Engineer: Which surface of the target does the binder cover?

Analyst: The lysine-bearing N-terminal segment of Avd, a bacterial diversity-generating retroelement protein, and one face of a helix near its C-terminus. The binder is a nanobody that reaches both mainly through its CDR3 loop. All structures and binding outcomes here are computed predictions, not measurements.

Engineer: The target sequence is: MSNKEIKIIPVLYDLILWYSPKISQYPKKFKYTIGDRITNSMLEILETVIEAKYSSDQKSDFLRKANLHLEKLRFLVRLSKDLQCISIKSFEYAANKINEIGRMIGGWEKYSRQKENGQKI

The starting nanobody, our initial reference, is: EVQLVESGGGLVQAGDSLRLSCTASGRTRLTGSVAWFRQAPGKEREFVSVIDLNDGDTDYADSVRGRFSISADSAKNTVYLQMNSLKPEDTAVYYCAVDEDPYLDITSDEDDYEHWGQGTQVTVSS

Computed backbone of the complex, before any changes:
Amino acid sequence: MSNKEIKIIPVLYDLILWYSPKISQYPKKFKYTIGDRITNSMLEILETVIEAKYSSDQKSDFLRKANLHLEKLRFLVRLSKDLQCISIKSFEYAANKINEIGRMIGGWEKYSRQKENGQKI
Amino acid sequence: EVQLVESGGGLVQAGDSLRLSCTASGRTRLTGSVAWFRQAPGKEREFVSVIDLNDGDTDYADSVRGRFSISADSAKNTVYLQMNSLKPEDTAVYYCAVDEDPYLDITSDEDDYEHWGQGTQVTVSS
């Protein structure tokens, strides 16, 4: 099994570690709804990115799915800010990390798609 | 497909320096990670050094750390291995290898490298 680490994972893992305590402090009416969906979205992205590493010919498909989960996460985090479950500062930090992860997933998806289609320049 | 060409090998004395070059030929830009491996007669090929061409991260085998330095010149599409304070035990054929995926981190595992050069001989006499 490859020893290579995925560059996206440290950034995503740190976001999960940072965000999870925030969810513990959500009002109860949002914790087990919006909070659970945020947790699920973050874990889906992580798992799907890991699956992409171990796919020889479907990396771009996994990465496209990861990007869709990231879009869902982005809207749920904004909703959390609008419902006052997190501060504006926490929202800004999370949004910046989500954008960083999105650029990495999108770039890797594009690279992988070109590789899978056999296009070389 | 990328084709790698190593150069800069030769015969030197212990304590001397050499600089090896690894260049991709044709229209292919080097991306991802470029590593140097070496193989002495009768021994297994071993990791020497690696550089990530996107973020500049590097790593070295313990046996060369502090003596060897890896760098890249993107304008020349070339990776260099500066070898200082050479010892007879550095005698080997040196290979460069590339893993083109820029979204995976650097590795010392030779099985992770897709394309290999043909090698250049470095001989260090006492």

Numbering runs sequentially along each chain, with no antibody scheme. The first mutant combines p.Asp99Gln, p.Tyr103Phe and p.Asp112Thr in CDR3. Asp99 forms a salt bridge with target Lys4, and Asp112 hydrogen-bonds to target Ser2. Tyr103 pairs backbones with target Lys7 and rests against target Gly107 and Trp108. Does this undermine the reference's predicted binding?

Analyst: Yes, severely, in the prediction. The mutant has no reliable placement. Losing acids beside target Lys4 may hurt, but the substitutions can't be judged separately.

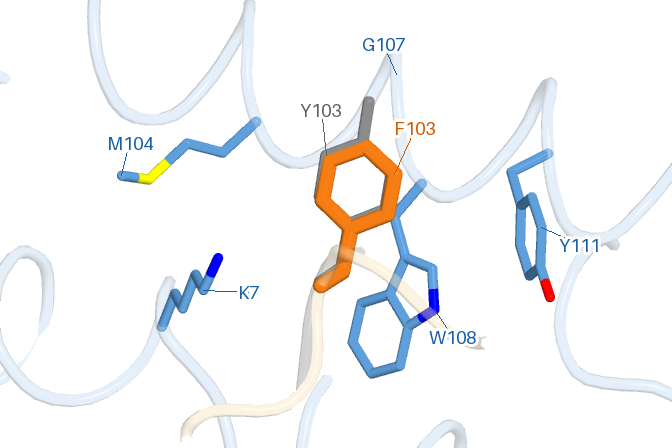
Position 103 in p.Tyr103Phe near target Lys7, Gly107 and Trp108, with the old side chain gray, the new one orange and target residues blue. The close-ups each come from a single predicted structure, whose polar contacts are dashed; a bond that most other predictions lack is treated as absent in the text.

Engineer: Binder Asp101 hydrogen-bonds to target Trp108 and lies against both it and target Tyr111. With p.Asp101Ile, is predicted binding stronger or weaker?

Analyst: Much weaker, as modelled, with no dependable bound structure. Isoleucine might seem suited to aromatic neighbours, but it can't accept the hydrogen bond, which probably matters more.

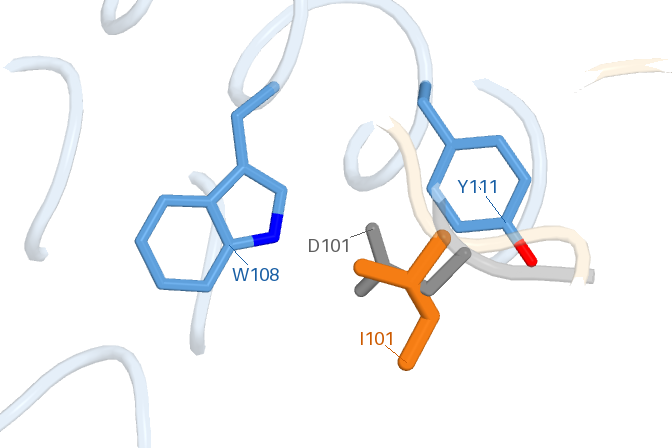
The p.Asp101Ile site beside target Trp108 and Tyr111.

Engineer: Suppose we take p.Tyr103Phe alone, keeping a ring against target Gly107 and Trp108. Is that an upgrade?

Analyst: No, a predicted downgrade, and the docking becomes uncertain. Only the hydroxyl goes, yet the tyrosine's hydrogen bonding to target Lys7 uses its backbone, so the contacts don't explain the loss.

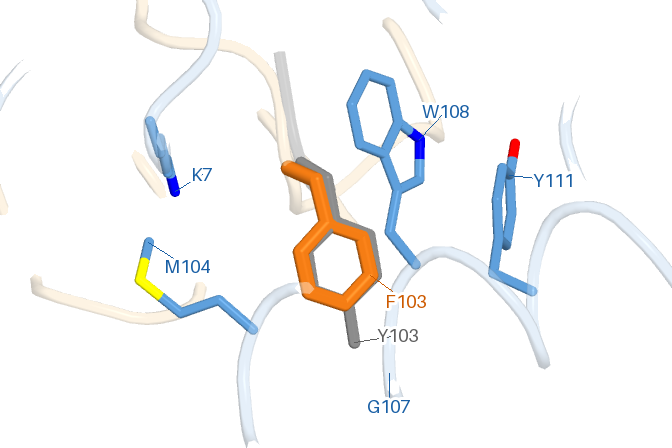
The p.Tyr103Phe site with target Lys7, Gly107 and Trp108.

Engineer: Rank p.Asp99Trp, p.Asp105Glu and p.Asp112Ala together against the reference. Asp99 and Asp112 sit against target Lys4, while Asp105 pairs backbones with target Glu5.

Analyst: The reference is predicted to bind far more strongly, and the mutant finds no convincing position. Again the acids around target Lys4 are gone, though the bulky tryptophan or longer glutamate could also be responsible.

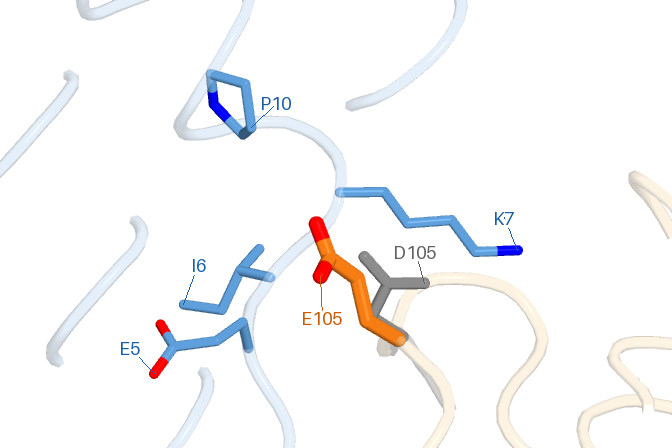
The p.Asp105Glu site near target Glu5, Ile6 and Lys7.

Engineer: Binder Pro102 lies against target Tyr111 and hydrogen-bonds through its backbone to target Lys7. Do p.Asp101Thr, p.Pro102Thr and p.Asp105Glu, which also alter the contacts with target Trp108 and Glu5, undermine the interface?

Analyst: Yes, predicted binding falls sharply, and the arrangement is unresolved. Replacing proline may loosen the loop, but that can't be separated from the other changes.

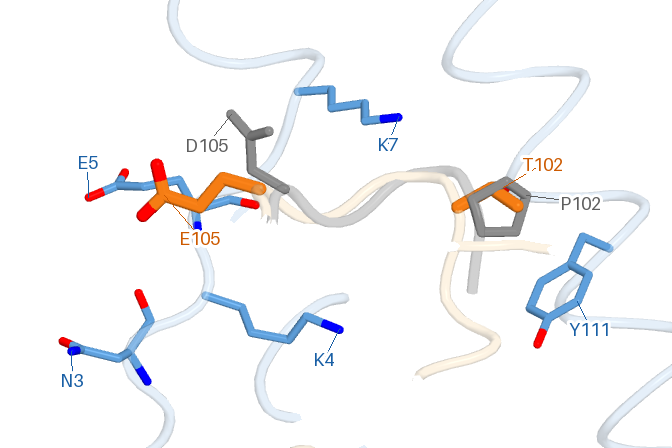
The p.Asp105Glu and p.Pro102Thr sites, laid onto the reference's pose, near target Glu5, Lys7 and Tyr111.

Engineer: Stronger or weaker with p.Asp99Glu, which lengthens the acid bridging to target Lys4?

Analyst: Neither; the prediction is about equal. Glu99 keeps the salt bridge, and binder Asp112 adds a backbone hydrogen bond to that lysine. A flexible lysine can presumably accommodate either acid. The reference keeps Asp99.

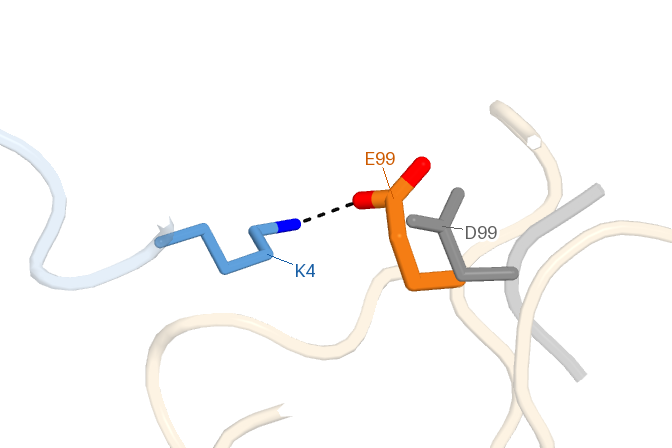
The p.Asp99Glu site facing target Lys4.

Engineer: Asp52 in CDR2 forms a salt bridge with target Lys7. Would p.Asp52Glu be an upgrade alongside p.Asp101Pro and p.Pro102Val, at the positions touching target Trp108 and Tyr111?

Analyst: No, a large computed downgrade, without a trustworthy complex. Shifting the proline may reshape CDR3, and the Asp101 side chain is lost too. That says little about Glu52 itself.

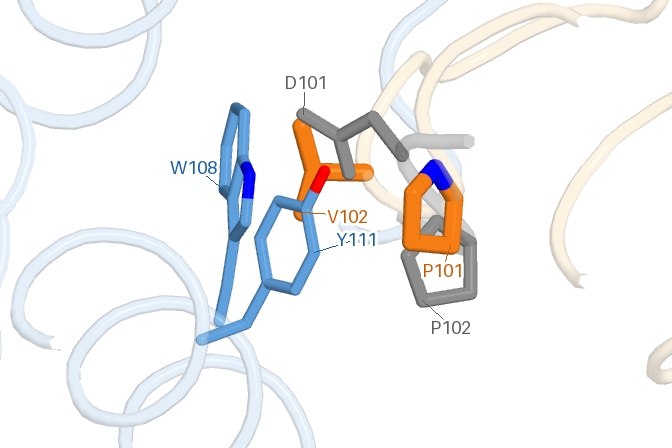
The p.Pro102Val and p.Asp101Pro sites, laid onto the reference's pose, beside target Trp108 and Tyr111.

Engineer: Which is predicted to bind more strongly, the reference or a mutant with p.Asp101Asn, p.Thr107Asp and p.Asp112Glu? Asp101 bonds to target Trp108, Thr107 touches target Lys4, and Asp112 meets target Ser2 and Lys4.

Analyst: The reference, by a wide predicted margin. The mutant can't be placed with confidence. Asparagine can still hydrogen-bond, so perhaps the charge at 101 matters, but either accompanying substitution could be the cause.

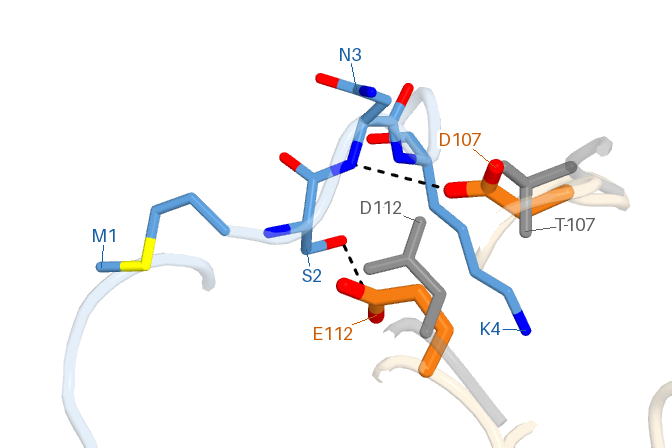
The p.Asp112Glu and p.Thr107Asp sites near target Ser2, Asn3 and Lys4.

Engineer: Binder Leu104 nestles among target Lys4, Ile6 and Trp108. Does p.Leu104Asn undermine that?

Analyst: Yes, modelled binding is weaker and the binding mode unclear. Leucine links the N-terminal segment to the helix, and a polar amide probably suits that greasy patch poorly.

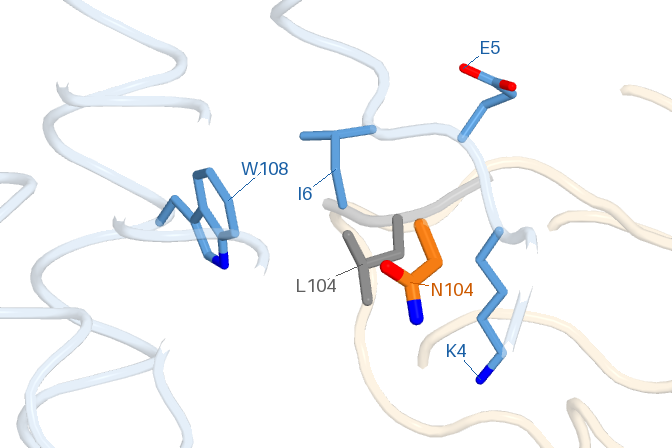
The p.Leu104Asn site among target Lys4, Ile6 and Trp108.

Engineer: Back to the aspartate bonded to target Trp108. Is p.Asp101Leu stronger or weaker?

Analyst: Far weaker by prediction, with no settled placement. Leucine resembles aspartate in shape yet fares like isoleucine, suggesting that this position needs the polar group.

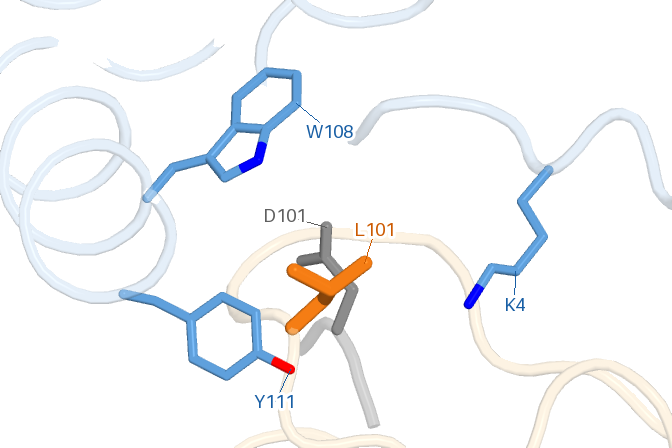
The p.Asp101Leu site with target Trp108 and Tyr111.

Engineer: Suppose we swap in p.Asp105Thr, where the binder lies against target Glu5 and pairs with its backbone. An upgrade?

Analyst: Yes, a predicted upgrade. Thr105 keeps those contacts and adds a side-chain hydrogen bond to the backbone of target Glu5. Removing a negative charge beside that glutamate may also help. This mutant becomes the reference.

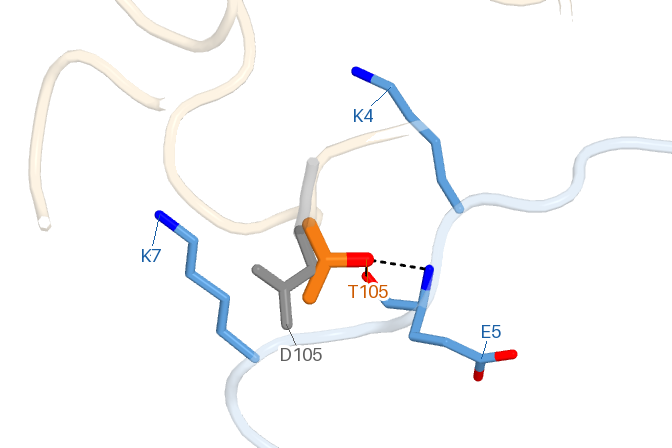
The p.Asp105Thr site near target Lys4, Glu5 and Lys7.

Engineer: Rank p.Glu100Ile, p.Tyr103Val and p.Glu114Trp together against it. In this reference, Glu100 only grazes target Tyr111, Tyr103 covers target Gly107 and Trp108, and Glu114 forms a salt bridge with target Lys115.

Analyst: The reference is expected to bind much more strongly, and the mutant's position is undetermined. Both the ring and the salt bridge go, and either loss could matter.

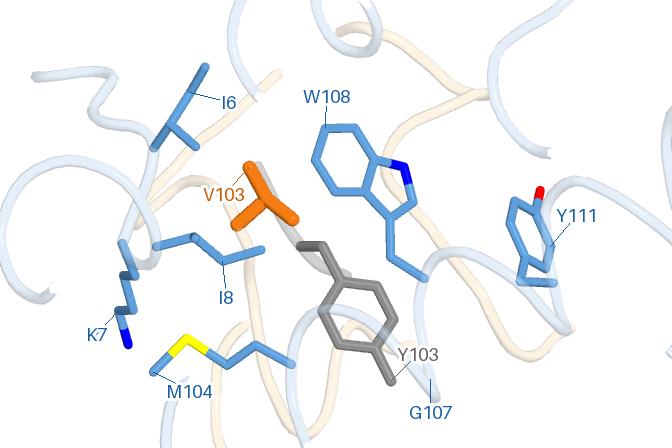
The p.Tyr103Val site near target Lys7, Gly107 and Trp108.

Engineer: Consider p.Val34Leu, p.Asp109Asn and p.Asp112Glu. Val34 in CDR1 has no steady target contact, and Asp109 brushes target Met1 and Asn3. Asp112 touches target Lys4 and hydrogen-bonds to target Ser2 and the backbone of Asn3. Do these undermine the reference?

Analyst: No, they build on it, with stronger predicted binding. Leu34 still makes no steady contact, Asn109 also skims target Ser2, and Glu112 stays against target Lys4 but loses those hydrogen bonds. Binder Tyr103 gains contact with target Met104. The loop may settle differently, but the contacts don't single out a cause. All three substitutions carry forward.

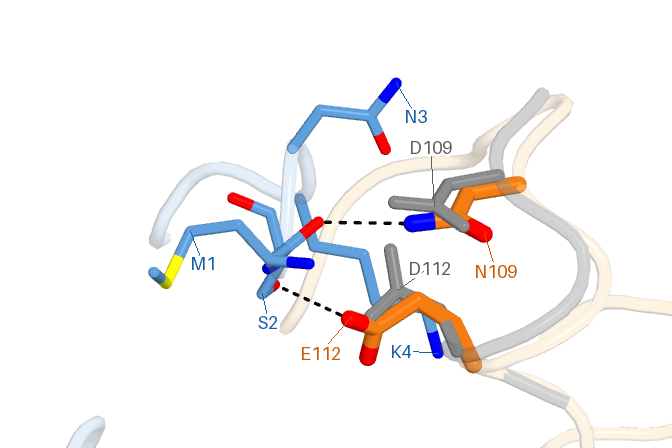
The p.Asp112Glu and p.Asp109Asn sites beside target Met1, Ser2, Asn3 and Lys4.

Engineer: Stronger or weaker with p.Asp55Tyr, p.Tyr103Leu and p.Glu114Gly? Asp55 in CDR2 and Glu114 form salt bridges with target Lys7 and Lys115 respectively, and Tyr103 lies along the target helix.

Analyst: Much weaker, as computed, and no credible complex emerges. Charge pairing and aromatic contact disappear together, so their contributions can't be disentangled.

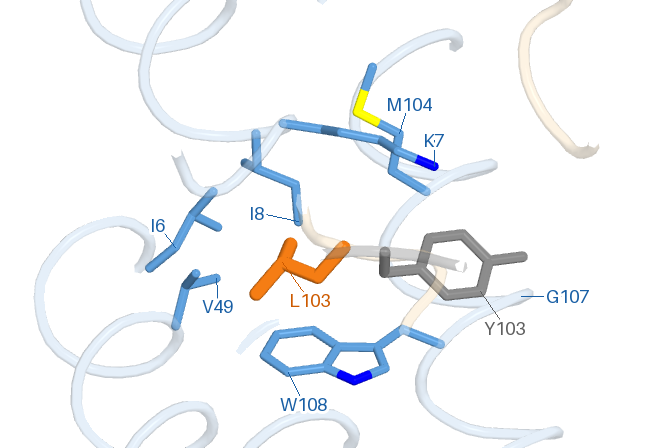
The p.Tyr103Leu site near target Lys7, Met104, Gly107 and Trp108.

Engineer: Would p.Tyr103Val alone be an upgrade, replacing the ring against target Met104, Gly107 and Trp108?

Analyst: No, a steep predicted downgrade, with the docking in doubt. Glycine leaves an opening on the helix that a broad ring can cover and valine probably can't. Since phenylalanine also falls short, a ring alone seems insufficient.

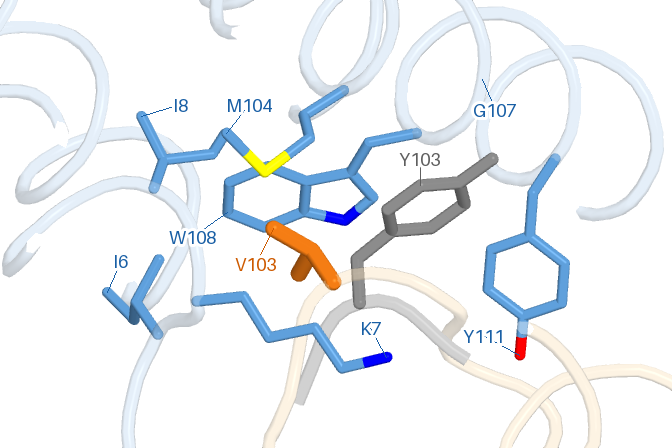
The p.Tyr103Val site facing target Met104, Gly107 and Trp108.

Engineer: Rank p.Leu104Ile against the reference, whose leucine meets target Lys4, Ile6 and Trp108.

Analyst: The reference is far stronger in the prediction. Ile104 touches the same residues, while binder Thr105 gains contact with target Lys7 and binder Tyr103 loses target Met104. Those small shifts hardly explain so large a drop. Branching next to the backbone may disturb the loop, so shape seems to count as well as hydrophobicity.

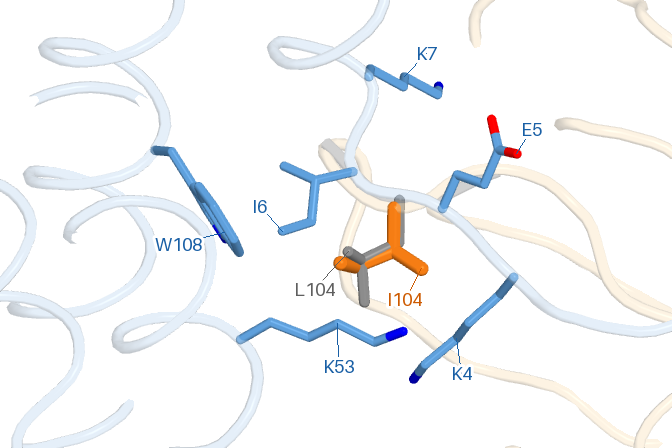
The p.Leu104Ile site among target Lys4, Ile6 and Trp108.

Engineer: Binder Thr107 rests against target Lys4. Does p.Thr107Ala undermine the interface?

Analyst: No, it builds on it, with a large predicted gain. Ala107 touches target Asn3 as well as Lys4. Binder Ser108 now pairs backbones with target Ser2, and binder Ser33 hydrogen-bonds to target Lys4. The smaller side chain probably lets the target's N-terminus lie closer. This becomes the reference.

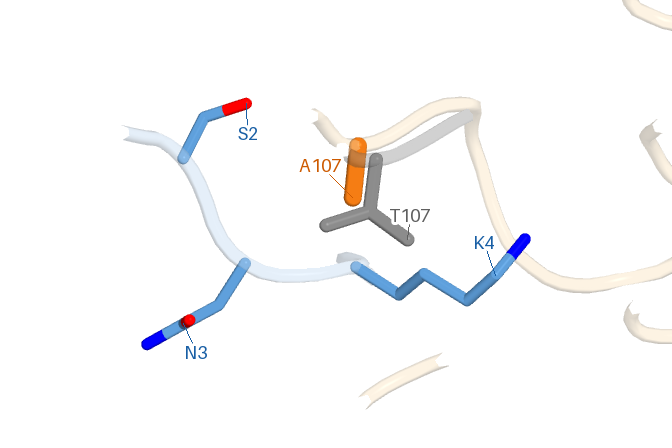
The p.Thr107Ala site beside target Ser2, Asn3 and Lys4.

Engineer: Which design is best overall?

Analyst: That one, carrying p.Val34Leu, p.Asp105Thr, p.Thr107Ala, p.Asp109Asn and p.Asp112Glu. Its interface is confidently modelled, and its predicted binding is far better than the starting nanobody's.

Its sequence is: EVQLVESGGGLVQAGDSLRLSCTASGRTRLTGSLAWFRQAPGKEREFVSVIDLNDGDTDYADSVRGRFSISADSAKNTVYLQMNSLKPEDTAVYYCAVDEDPYLTIASNEDEYEHWGQGTQVTVSS

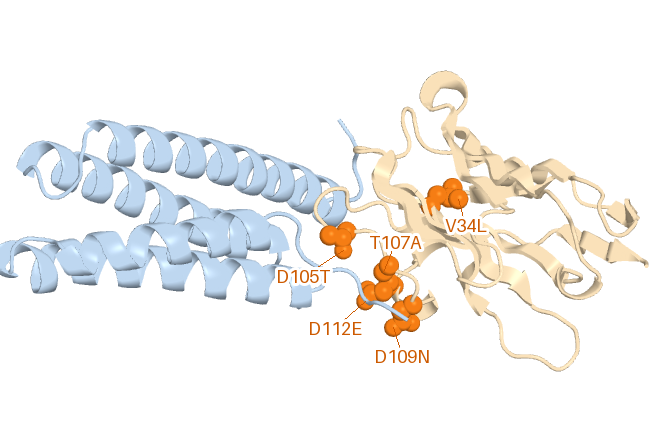
The whole final complex, with the target pale blue, the binder pale orange and side chains that differ from the start as orange spheres.

Engineer: So what does this target want from a binder?

Analyst: The predictions favor a CDR3 that follows the target's N-terminal backbone while holding the helix. Against the helix, they favor Asp101 for its hydrogen bond, Tyr103 for its broad side chain, and Leu104 to join target Ile6 and Trp108. Binder Pro102 sits within this stretch, though it is never changed alone.

Along the N-terminal segment, they favor a neutral hydrogen-bonding threonine at binder position 105 and a small alanine at 107. Leu34, Asn109 and Glu112 are supported only as a group.

The best design also meets the target's lysines with acids: either aspartate or glutamate at 99 for Lys4, Asp52 and Asp55 for Lys7, and Glu114 for Lys115, although no mutant isolates the loss of one of these bridges. The predictions argue against hydrophobic replacements at binder position 101, trimming Tyr103, and making position 104 polar or branched next to the backbone.